The binder covered a mixed surface on the crossover junction endodeoxyribonuclease RuvC from Chelativorans sp.: an exposed strand edge, a neighbouring patch of hydrophobic side chains from helices and loops, and a helix near the C-terminus. The starting design, a 73-residue minibinder, laid its sheet across this surface and paired its fourth strand with the target's strand.

Target sequence: MTGTIRIIGIDPGLRRTGWAVIETVGNSLRFIGAGTVRSNDKADLASRLCQLHDGLAEILHLHMPQEAAVEATFVNKDAVATLKLGQARGIAMLVPARAGLRVAEYAPNAVKKAVIGVGHGEKRQIHMMVKVLMPKALFDGDDAADAIAVAICHAHHRQSPAWRLALEAQP

Starting design: DEALIRRIFRAVYAENGMPLPDYEVELLAPFSDEAEGIRSYAYRFRNRRDPDDVVFLHLVIQNGKAVNARIFQ

Computed backbone of the complex, before any changes:
């Protein structure tokens, strides 16, 4: 008998940061909202970080989540892009932390495993499963889908499902 | 096996505390990785008397054991 918990999942990016809010009741997950917070890529870095901060703060105010989950996205070969992603990720953690939320971090393989059962699955398979499981999630683009996957991952890690009892009772 | 899937769904759904509607069940999205012994399934449960009442079960089985079962609404 668990109460309702509202979770925000965040997929950081300097130009676009994906967010998704879901709600848990026991082993049930319900979709609340998803979208993208954008920054102006023609603005200086400080202004872009403020835009991400303000956008995420608005989402928290609108949806009032109780827990936050952020993906530890590994950036590839470009040192400048890696630094910019790290800065965006800092904002993605800072905003919910300043709002008093507990912030959990998940590696990309943990997020994939939560959605499709393996940590090395194709990104297309992850997005397809998200669309199947949450068809009410009206989203356009990969950022929101990735954020939904992060939120699902957090929901899985925070409590044990009741399904084990059903399977243990199986002859 | 549909009977097993319905039993798992009922157990997970019971935490909602509400009577279980008469649902139709359909498998939508199987995934298998034989090297990992993984089978992942998405089942759609549609209320026969209210087609807009649709619920999903995500089931992950590894090496013959269910390692995750979650309802999506």
């Amino acid at each position: 008998m668990t109460g309702t918990i509202r979770i925000i999942g965040i997929d950081p990016g300097l130009r676009r940061t994906g967010w998704a809010v879901i709600e848990t009741v026991g082993n049930s997950l319900r979709f609340i909202g998803a979208g993208t917070v954008r920054s102006n890529d023609k603005a200086d870095l400080a202004s872009r970080l403020c835009q991400l901060h303000d956008g995420l703060a608005e989402i928290l105010h609108l949806h009032m989540p109780q827990e936050a989950a952020v993906e530890a996205t590994f950036v590839n070969k470009d040192a400048v892009a890696t630094l910019k992603l790290g800065q965006a990720r800092g904002i993605a953690m800072l905003v919910p932390a300043r709002a008093g939320l507990r912030v959990a971090e998940y590696a990309p393989n943990a997020v994939k495993k939560a959605v499709i059962g393996v940590g090395h699955g194709e990104k297309r398979q992850i997005h397809m499963m998200v669309k199947v499981l949450m068809p009410k999630a009206l989203f356009d683009g990969d950022d929101a889908a990735d954020a939904i996957a992060v939120a699902i991952c957090h929901a899985h890690h925070r409590q044990s499902p009741a399904w084990r009892l059903a399977l243990e009772a199986q002859p | 096996d549909e009977a097993l899937i319905r039993r798992i769904f009922r157990a997970v759904y019971a935490e909602n505390g509400m009577p279980l509607p008469d649902y139709e069940v359909e498998l939508l999205a199987p995934f298998s990785d034989e090297a990992e012994g993984i089978r992942s399934y998405a089942y759609r449960f549609r209320n026969r008397r209210d087609p807009d009442d649709v619920v999903f079960l995500h089931l992950v089985i590894q090496n013959g054991k269910a390692v995750n079962a979650r309802i999506f609404q």

All structures and changes in binding described here were computed, and none was measured. Each step made its substitutions in the best design so far.

## Step 1: V12R and F72L

Val12, in the binder's helix, touched target Asn27 and Trp163, while Phe72, on its fourth strand, sat among target Leu29, Leu133, Met134 and Ile152. Replacing both was predicted to weaken binding. The complex could not be modelled reliably, so contacts offered no explanation.

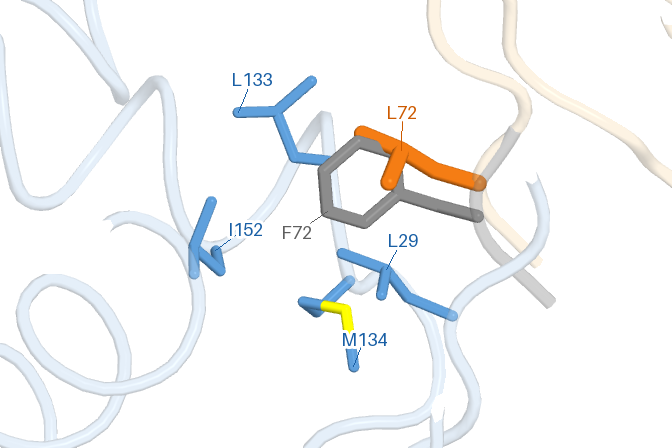
F72L near target Leu29, Leu133, Met134 and Ile152, with the old side chain gray, the new one orange and target residues blue. Here and below, any dashes link polar atoms that lie close in one sampled model; the discussion ignores those that don't recur across predictions.

## Step 2: F72L

Here only binder Phe72, in that hydrophobic cluster, was replaced. Predicted affinity was lower than for the starting design, and the binder's placement was again uncertain. Leucine is hydrophobic too, but may be too small to fill the site.

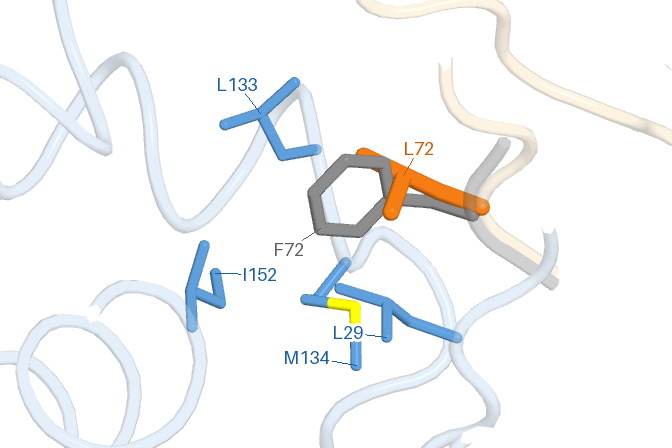
F72L among target Leu29, Leu133, Met134 and Ile152.

## Step 3: E15T and F56V

Glu15, in a binder loop, hydrogen-bonded to target Asn27 and touched Ala162; Phe56, on the binder's third strand, rested on target Pro135. The pair was predicted to strengthen binding greatly and was carried forward. Thr15 made no lasting contact, Val56 reached target Leu133 as well as Pro135, and binder Ser40 gained a hydrogen bond to the backbone of target Ile116. A smaller side chain may have let the sheet settle closer, but neither substitution was tested alone.

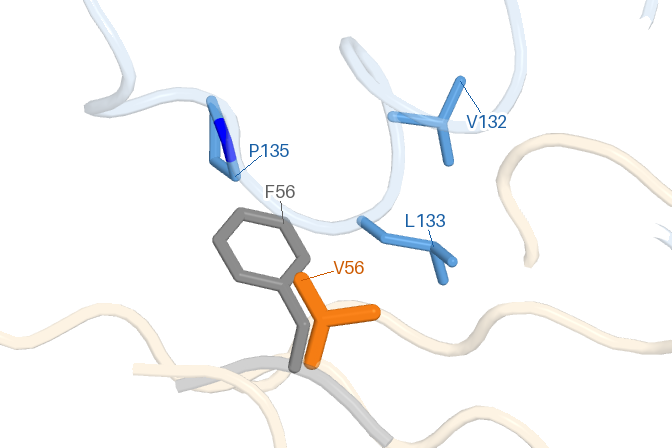
F56V beside target Val132, Leu133 and Pro135.

## Step 4: A69F

Ala69, on the binder's fourth strand, lay against target Trp163. With phenylalanine there, predicted affinity was lower. The ring touched target Asn27 instead, suggesting too little room beside the tryptophan.

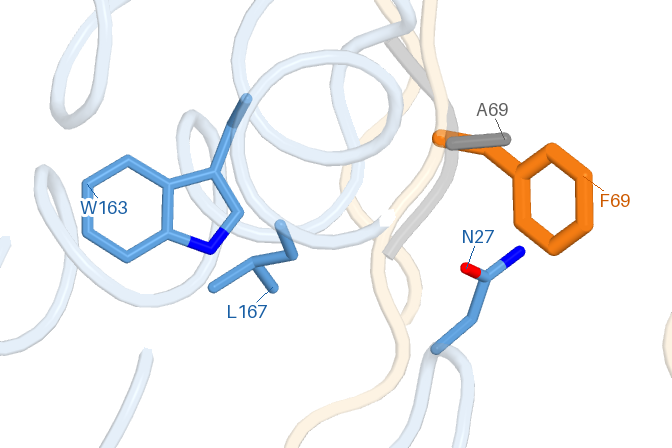
A69F with target Asn27, Trp163 and Leu167.

## Step 5: F31L and I71V

Phe31, on the binder's first strand, touched target Ile116 and Val118. Ile71, on its fourth, paired backbones with target Asn27 and Leu29 and leaned on Asn27 and Ser28. These substitutions were predicted to weaken binding. Leu31 moved to target Met129 and Val132, while Val71 kept the pairing but lost its packing against Asn27. Either change could have been responsible.

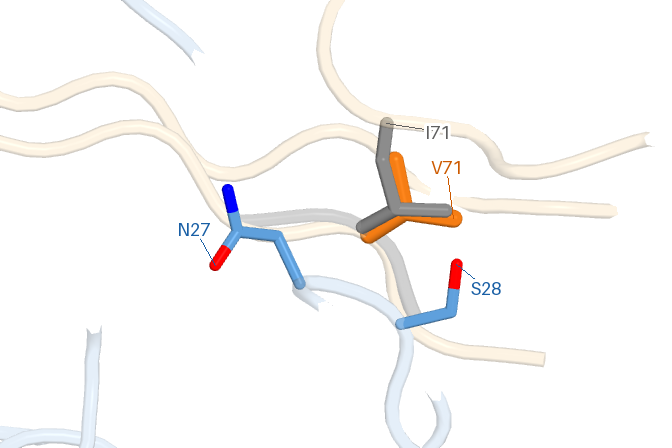
I71V beside target Asn27 and Ser28.

## Step 6: F31V and Q73E

Binder Phe31 lay on target Ile116 and Val118, and the binder's terminal Gln73 hydrogen-bonded to target Ser28 and Leu29. Predicted affinity was essentially unchanged, and the pair was not kept. Both new residues retained those contacts, and Glu73 added a salt bridge to target Arg30. Packing lost elsewhere may have offset it.

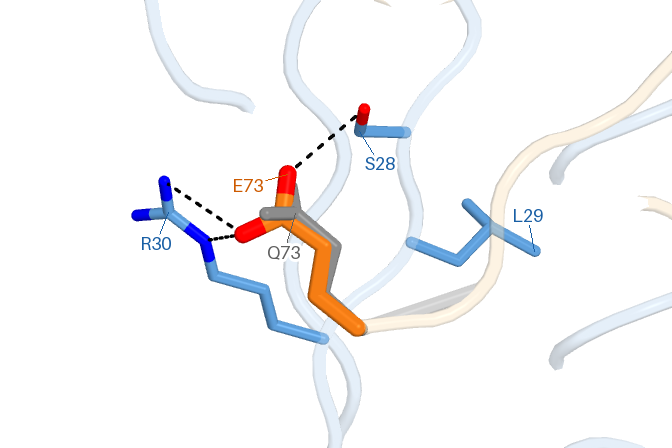
Q73E with target Ser28, Leu29 and Arg30.

## Step 7: I71T

Binder Ile71 held a nonpolar side chain against polar target Asn27 and Ser28. Threonine gave higher predicted affinity and joined the best design so far. It preserved the strand pairing and added hydrogen bonds to Ser28 and the Asn27 backbone. Threonine branches like isoleucine, which suits a strand, and its hydroxyl probably matched this polar edge better.

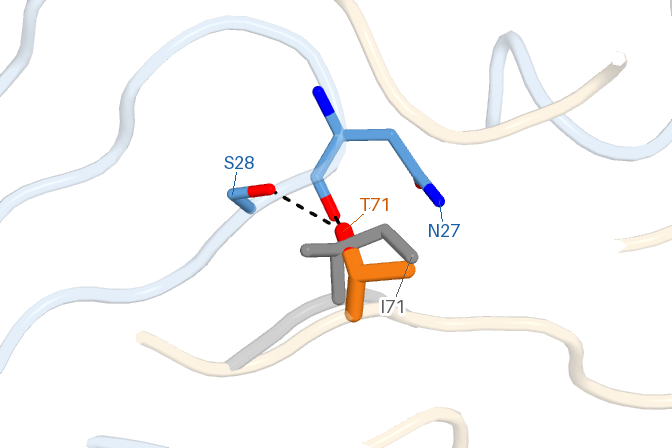
I71T next to target Asn27 and Ser28.

## Step 8: H58D and F72I

His58, on the binder's third strand, touched target Leu133, part of the cluster around binder Phe72. Predicted affinity was much lower after both were replaced, and no dependable arrangement of the complex emerged. A charge beside hydrophobic residues and the loss of a large ring were both plausible costs, which this step could not separate.

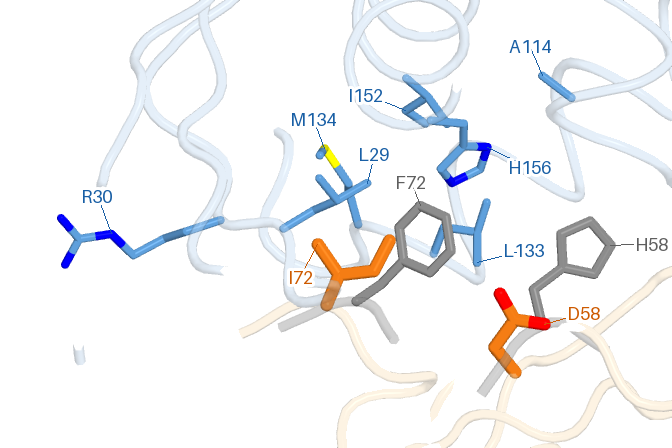
F72I and H58D with target residues including Leu29, Leu133, Met134 and Ile152.

## Step 9: Q73Y

Binder Gln73 touched target Ser28 and paired with the Leu29 backbone. Tyrosine was predicted to weaken binding. It kept the pairing and spread over target Ser28, Leu29 and Arg30, but binder contacts with target Val118, Val132 and Lys136 were lost. The local gain may have cost a good fit elsewhere.

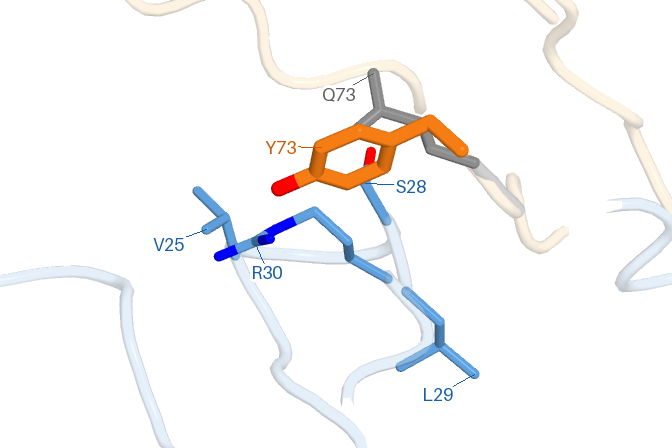
Q73Y with target Val25, Ser28, Leu29 and Arg30.

## Step 10: R70H

Arg70, on the binder's fourth strand, lay along target Asn27, Leu29 and His156, hydrogen-bonding to His156 and the Ala155 backbone. Histidine made predicted affinity far lower. It touched only target His156 and Pro161, and binder Ala69 and Thr71 lost backbone hydrogen bonds to target Asn27. The shorter, polar ring apparently failed to bridge the target's strand and helix.

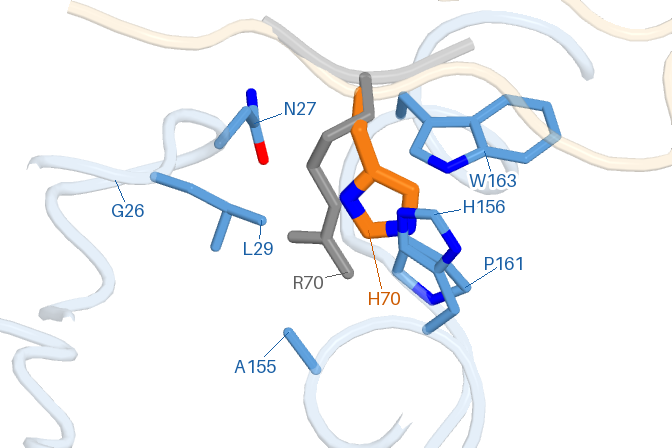
R70H with target residues including Asn27, Leu29, His156 and Pro161.

## Step 11: S40F

Ser40, on the binder's second strand, hydrogen-bonded to the backbone of target Ile116. The substitution was predicted to weaken binding sharply. Phe40 touched target Ile116 and Gly117 without that bond, and the binder shifted, losing contacts with target Val118 and Val132. The ring was probably too bulky for so close an approach.

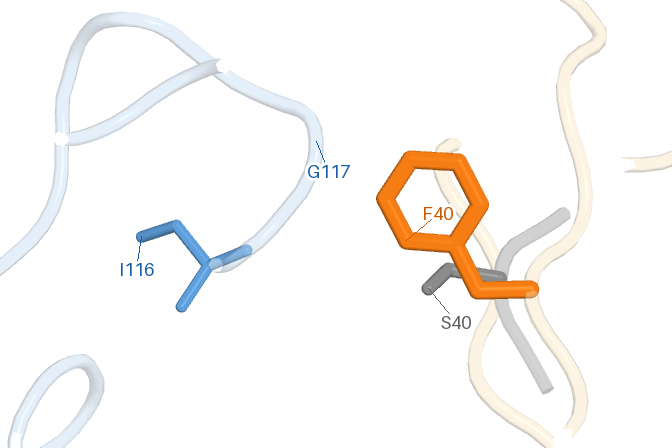
S40F beside target Ile116 and Gly117.

## Step 12: F31L and S40V

Binder Phe31 touched target Ile116 and Gln125, and binder Ser40 bonded to the Ile116 backbone. Together the substitutions gave lower predicted affinity. The binder moved, Leu31 met target Ile116 and Met129, and Val40 only grazed the surface. Losing the serine hydroxyl may have mattered, though its effect was not isolated.

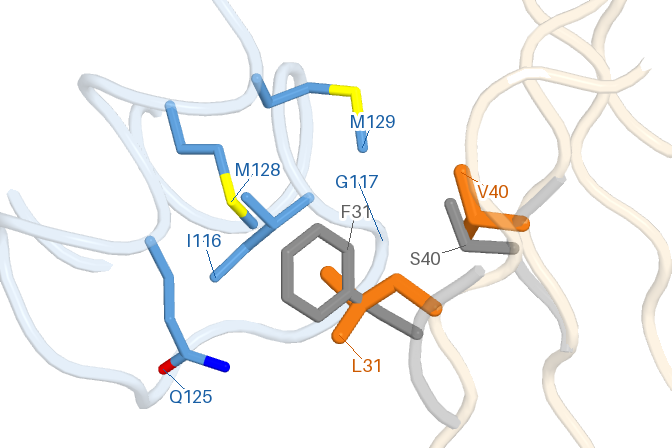
F31L and S40V with target Ile116, Gly117, Gln125, Met128 and Met129.

## Step 13: H58F

Binder His58 rested on target Leu133. Phenylalanine was predicted to weaken binding, even though it reached target Val115 and Ile116 as well. Binder Asn68 and Ala69 lost hydrogen bonds to the target, so the larger ring may have disturbed the neighbouring strand.

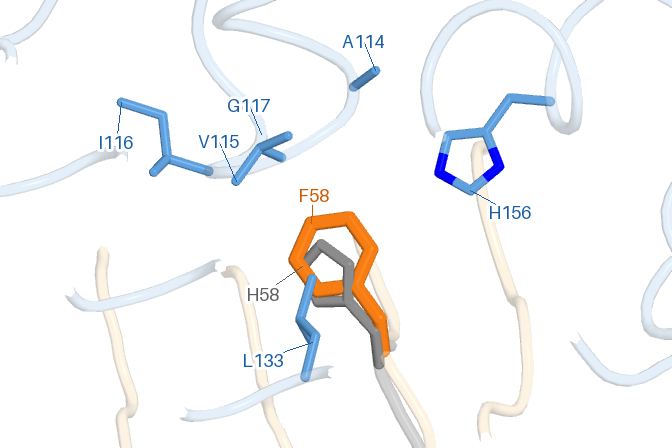
H58F with target residues including Val115, Ile116 and Leu133.

## Step 14: V54E and N68Y

Val54, on the binder's third strand, brushed target Pro135 and Lys136; Asn68, on its fourth, hydrogen-bonded to target His156. Predicted affinity was lower for the pair. Glu54 formed no salt bridge with Lys136. Tyr68 bonded to and lay against His156, while binder Arg70 lost its own bond there, perhaps through competition. Neither substitution could be singled out.

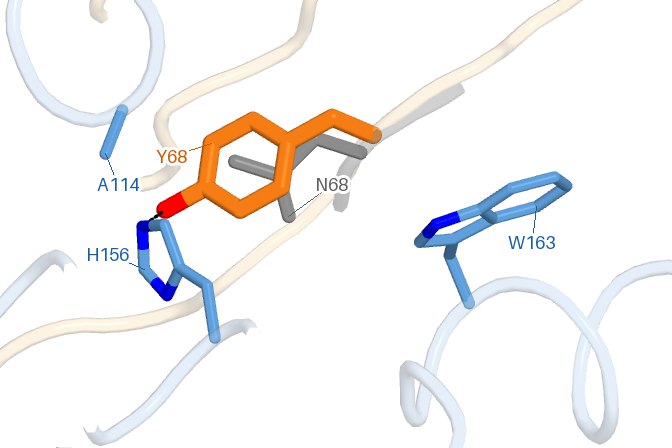
N68Y with target Ala114, His156 and Trp163.

## Step 15: F31M and A69I

Binder Phe31 contacted target Ile116 and Gln125, while binder Ala69 touched target Trp163 and bonded through its backbone to Asn27. Changing both was predicted to weaken binding. Met31 retained only Ile116, and Ile69 merely skimmed Asn27. This fitted the crowding suggested by A69F, although methionine may have contributed.

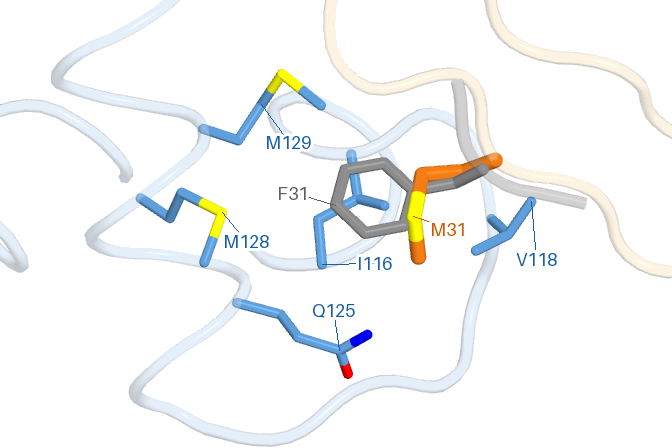
F31M with target Ile116, Val118, Gln125, Met128 and Met129.

## Step 16: F31E

Binder Phe31, against target Ile116 and Gln125, was now replaced alone. Predicted affinity was lower. Glu31 formed a salt bridge with target Arg124 and a hydrogen bond with Gln125, but the binder shifted and its Ser40 lost the bond to Ile116. The new polar contacts probably did not repay the lost hydrophobic packing.

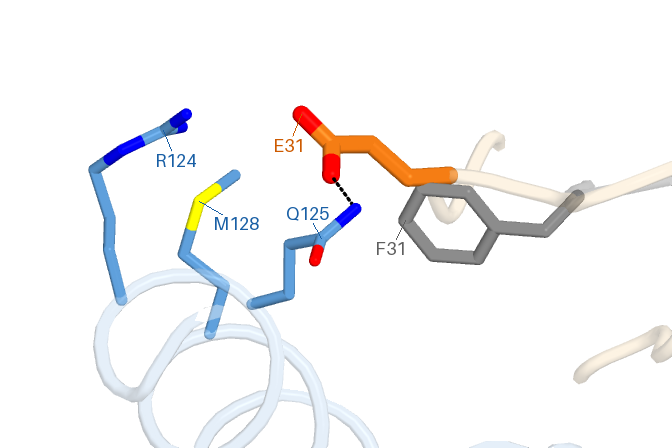
F31E near target Arg124, Gln125 and Met128, with the old binder laid onto the new pose.

## Step 17: F31I and T71H

Binder Phe31 touched target Ile116 and Gln125, and the side chain of binder Thr71 hydrogen-bonded to target Asn27 and Ser28. This pair was predicted to weaken binding greatly. Ile31 contacted target Ile116 and Met129; His71 kept the strand pairing but lacked threonine's side-chain bonds. That loss was a likely contributor, though the contacts did not fully explain so large a drop.

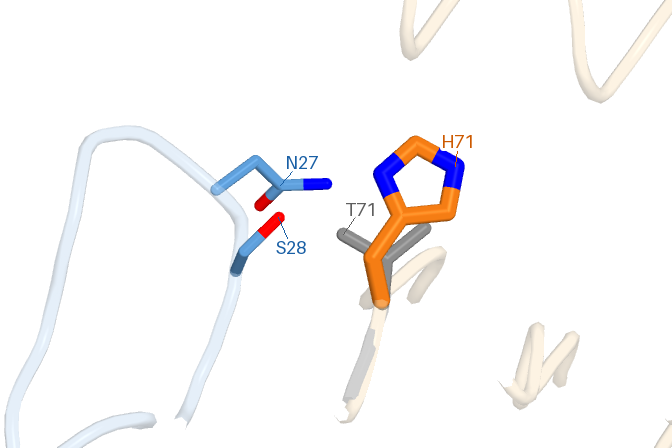
T71H beside target Asn27 and Ser28.

## Step 18: S32Y

Ser32, on the binder's first strand, had no consistent contact with the target. Tyrosine left predicted affinity about the same and was not kept. It found no stable partner either, presumably because this position faced away from the interface.

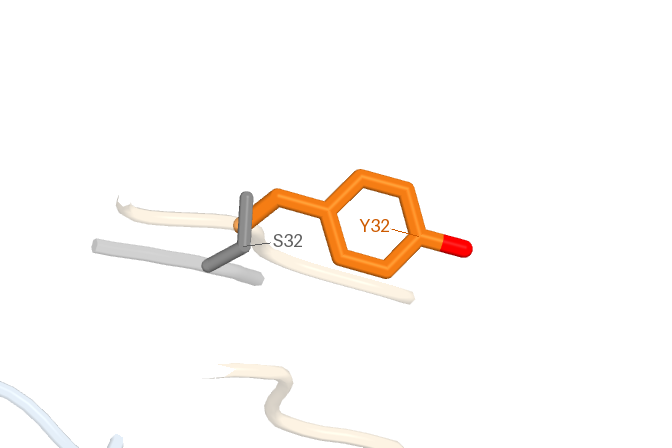
S32Y, with no target residue close enough to be drawn.

## Step 19: R70F

Binder Arg70 spanned target Asn27, Leu29 and His156, with hydrogen bonds to Ala155 and His156. Phenylalanine was predicted to strengthen binding and was kept. It gave up those bonds but lay against target Asn27, Leu29, Ala155, His156 and Gln159, while binder Arg7 gained contacts with target Leu167 and Gln170. Given the result with histidine, the site seemed to favor a side chain large and nonpolar enough to reach across to Leu29.

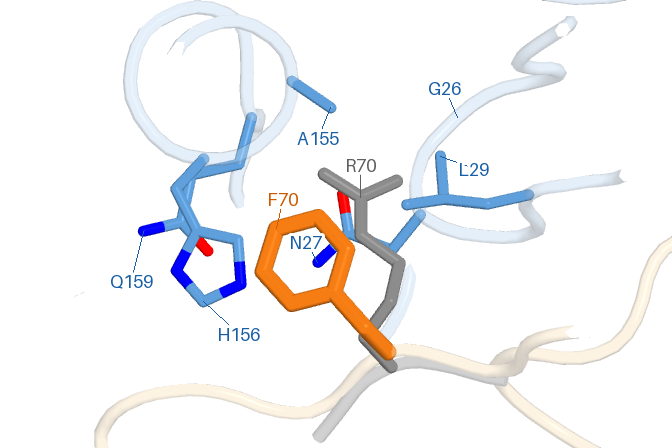
R70F with target Gly26, Asn27, Leu29, Ala155, His156 and Gln159.

## The resulting design

The best design overall carried E15T, F56V, I71T and R70F, and its predicted affinity was much higher than that of the starting design.

Final sequence: DEALIRRIFRAVYATNGMPLPDYEVELLAPFSDEAEGIRSYAYRFRNRRDPDDVVVLHLVIQNGKAVNAFTFQ

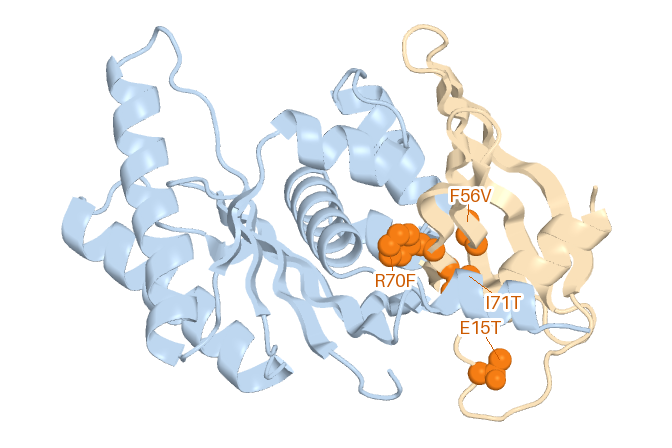
The whole final complex, with the target pale blue, the binder pale orange and the side chains that differ from the start as orange spheres.

## What this target wants from a binder

The predictions favored a binder strand paired with the backbone of target Asn27 and Leu29, with binder positions 69 to 73 carrying much of the interface. Phenylalanine was preferred at 70, between the target's strand and helix, and at 72, in the hydrophobic cluster. Between them, position 71 favored threonine, whose hydroxyl could bond to target Ser28. Position 69 appeared to need a small side chain beside target Trp163, and glutamine was preferred to tyrosine at 73.

Across the rest of the binder's sheet, the predictions favored a hydrophobic residue at 31, a small hydrogen-bond donor at 40 facing the backbone of target Ile116, and histidine at 58. Valine at 56 and threonine at 15 were favored as a pair.

The predictions argued against bulk at binder positions 40 and 69, smaller aliphatic residues at 72, histidine at 70 and a negative charge at 31. Extra packing or a new salt bridge often failed to raise predicted affinity when contacts elsewhere were lost, so each side chain had to suit the fit of the whole sheet.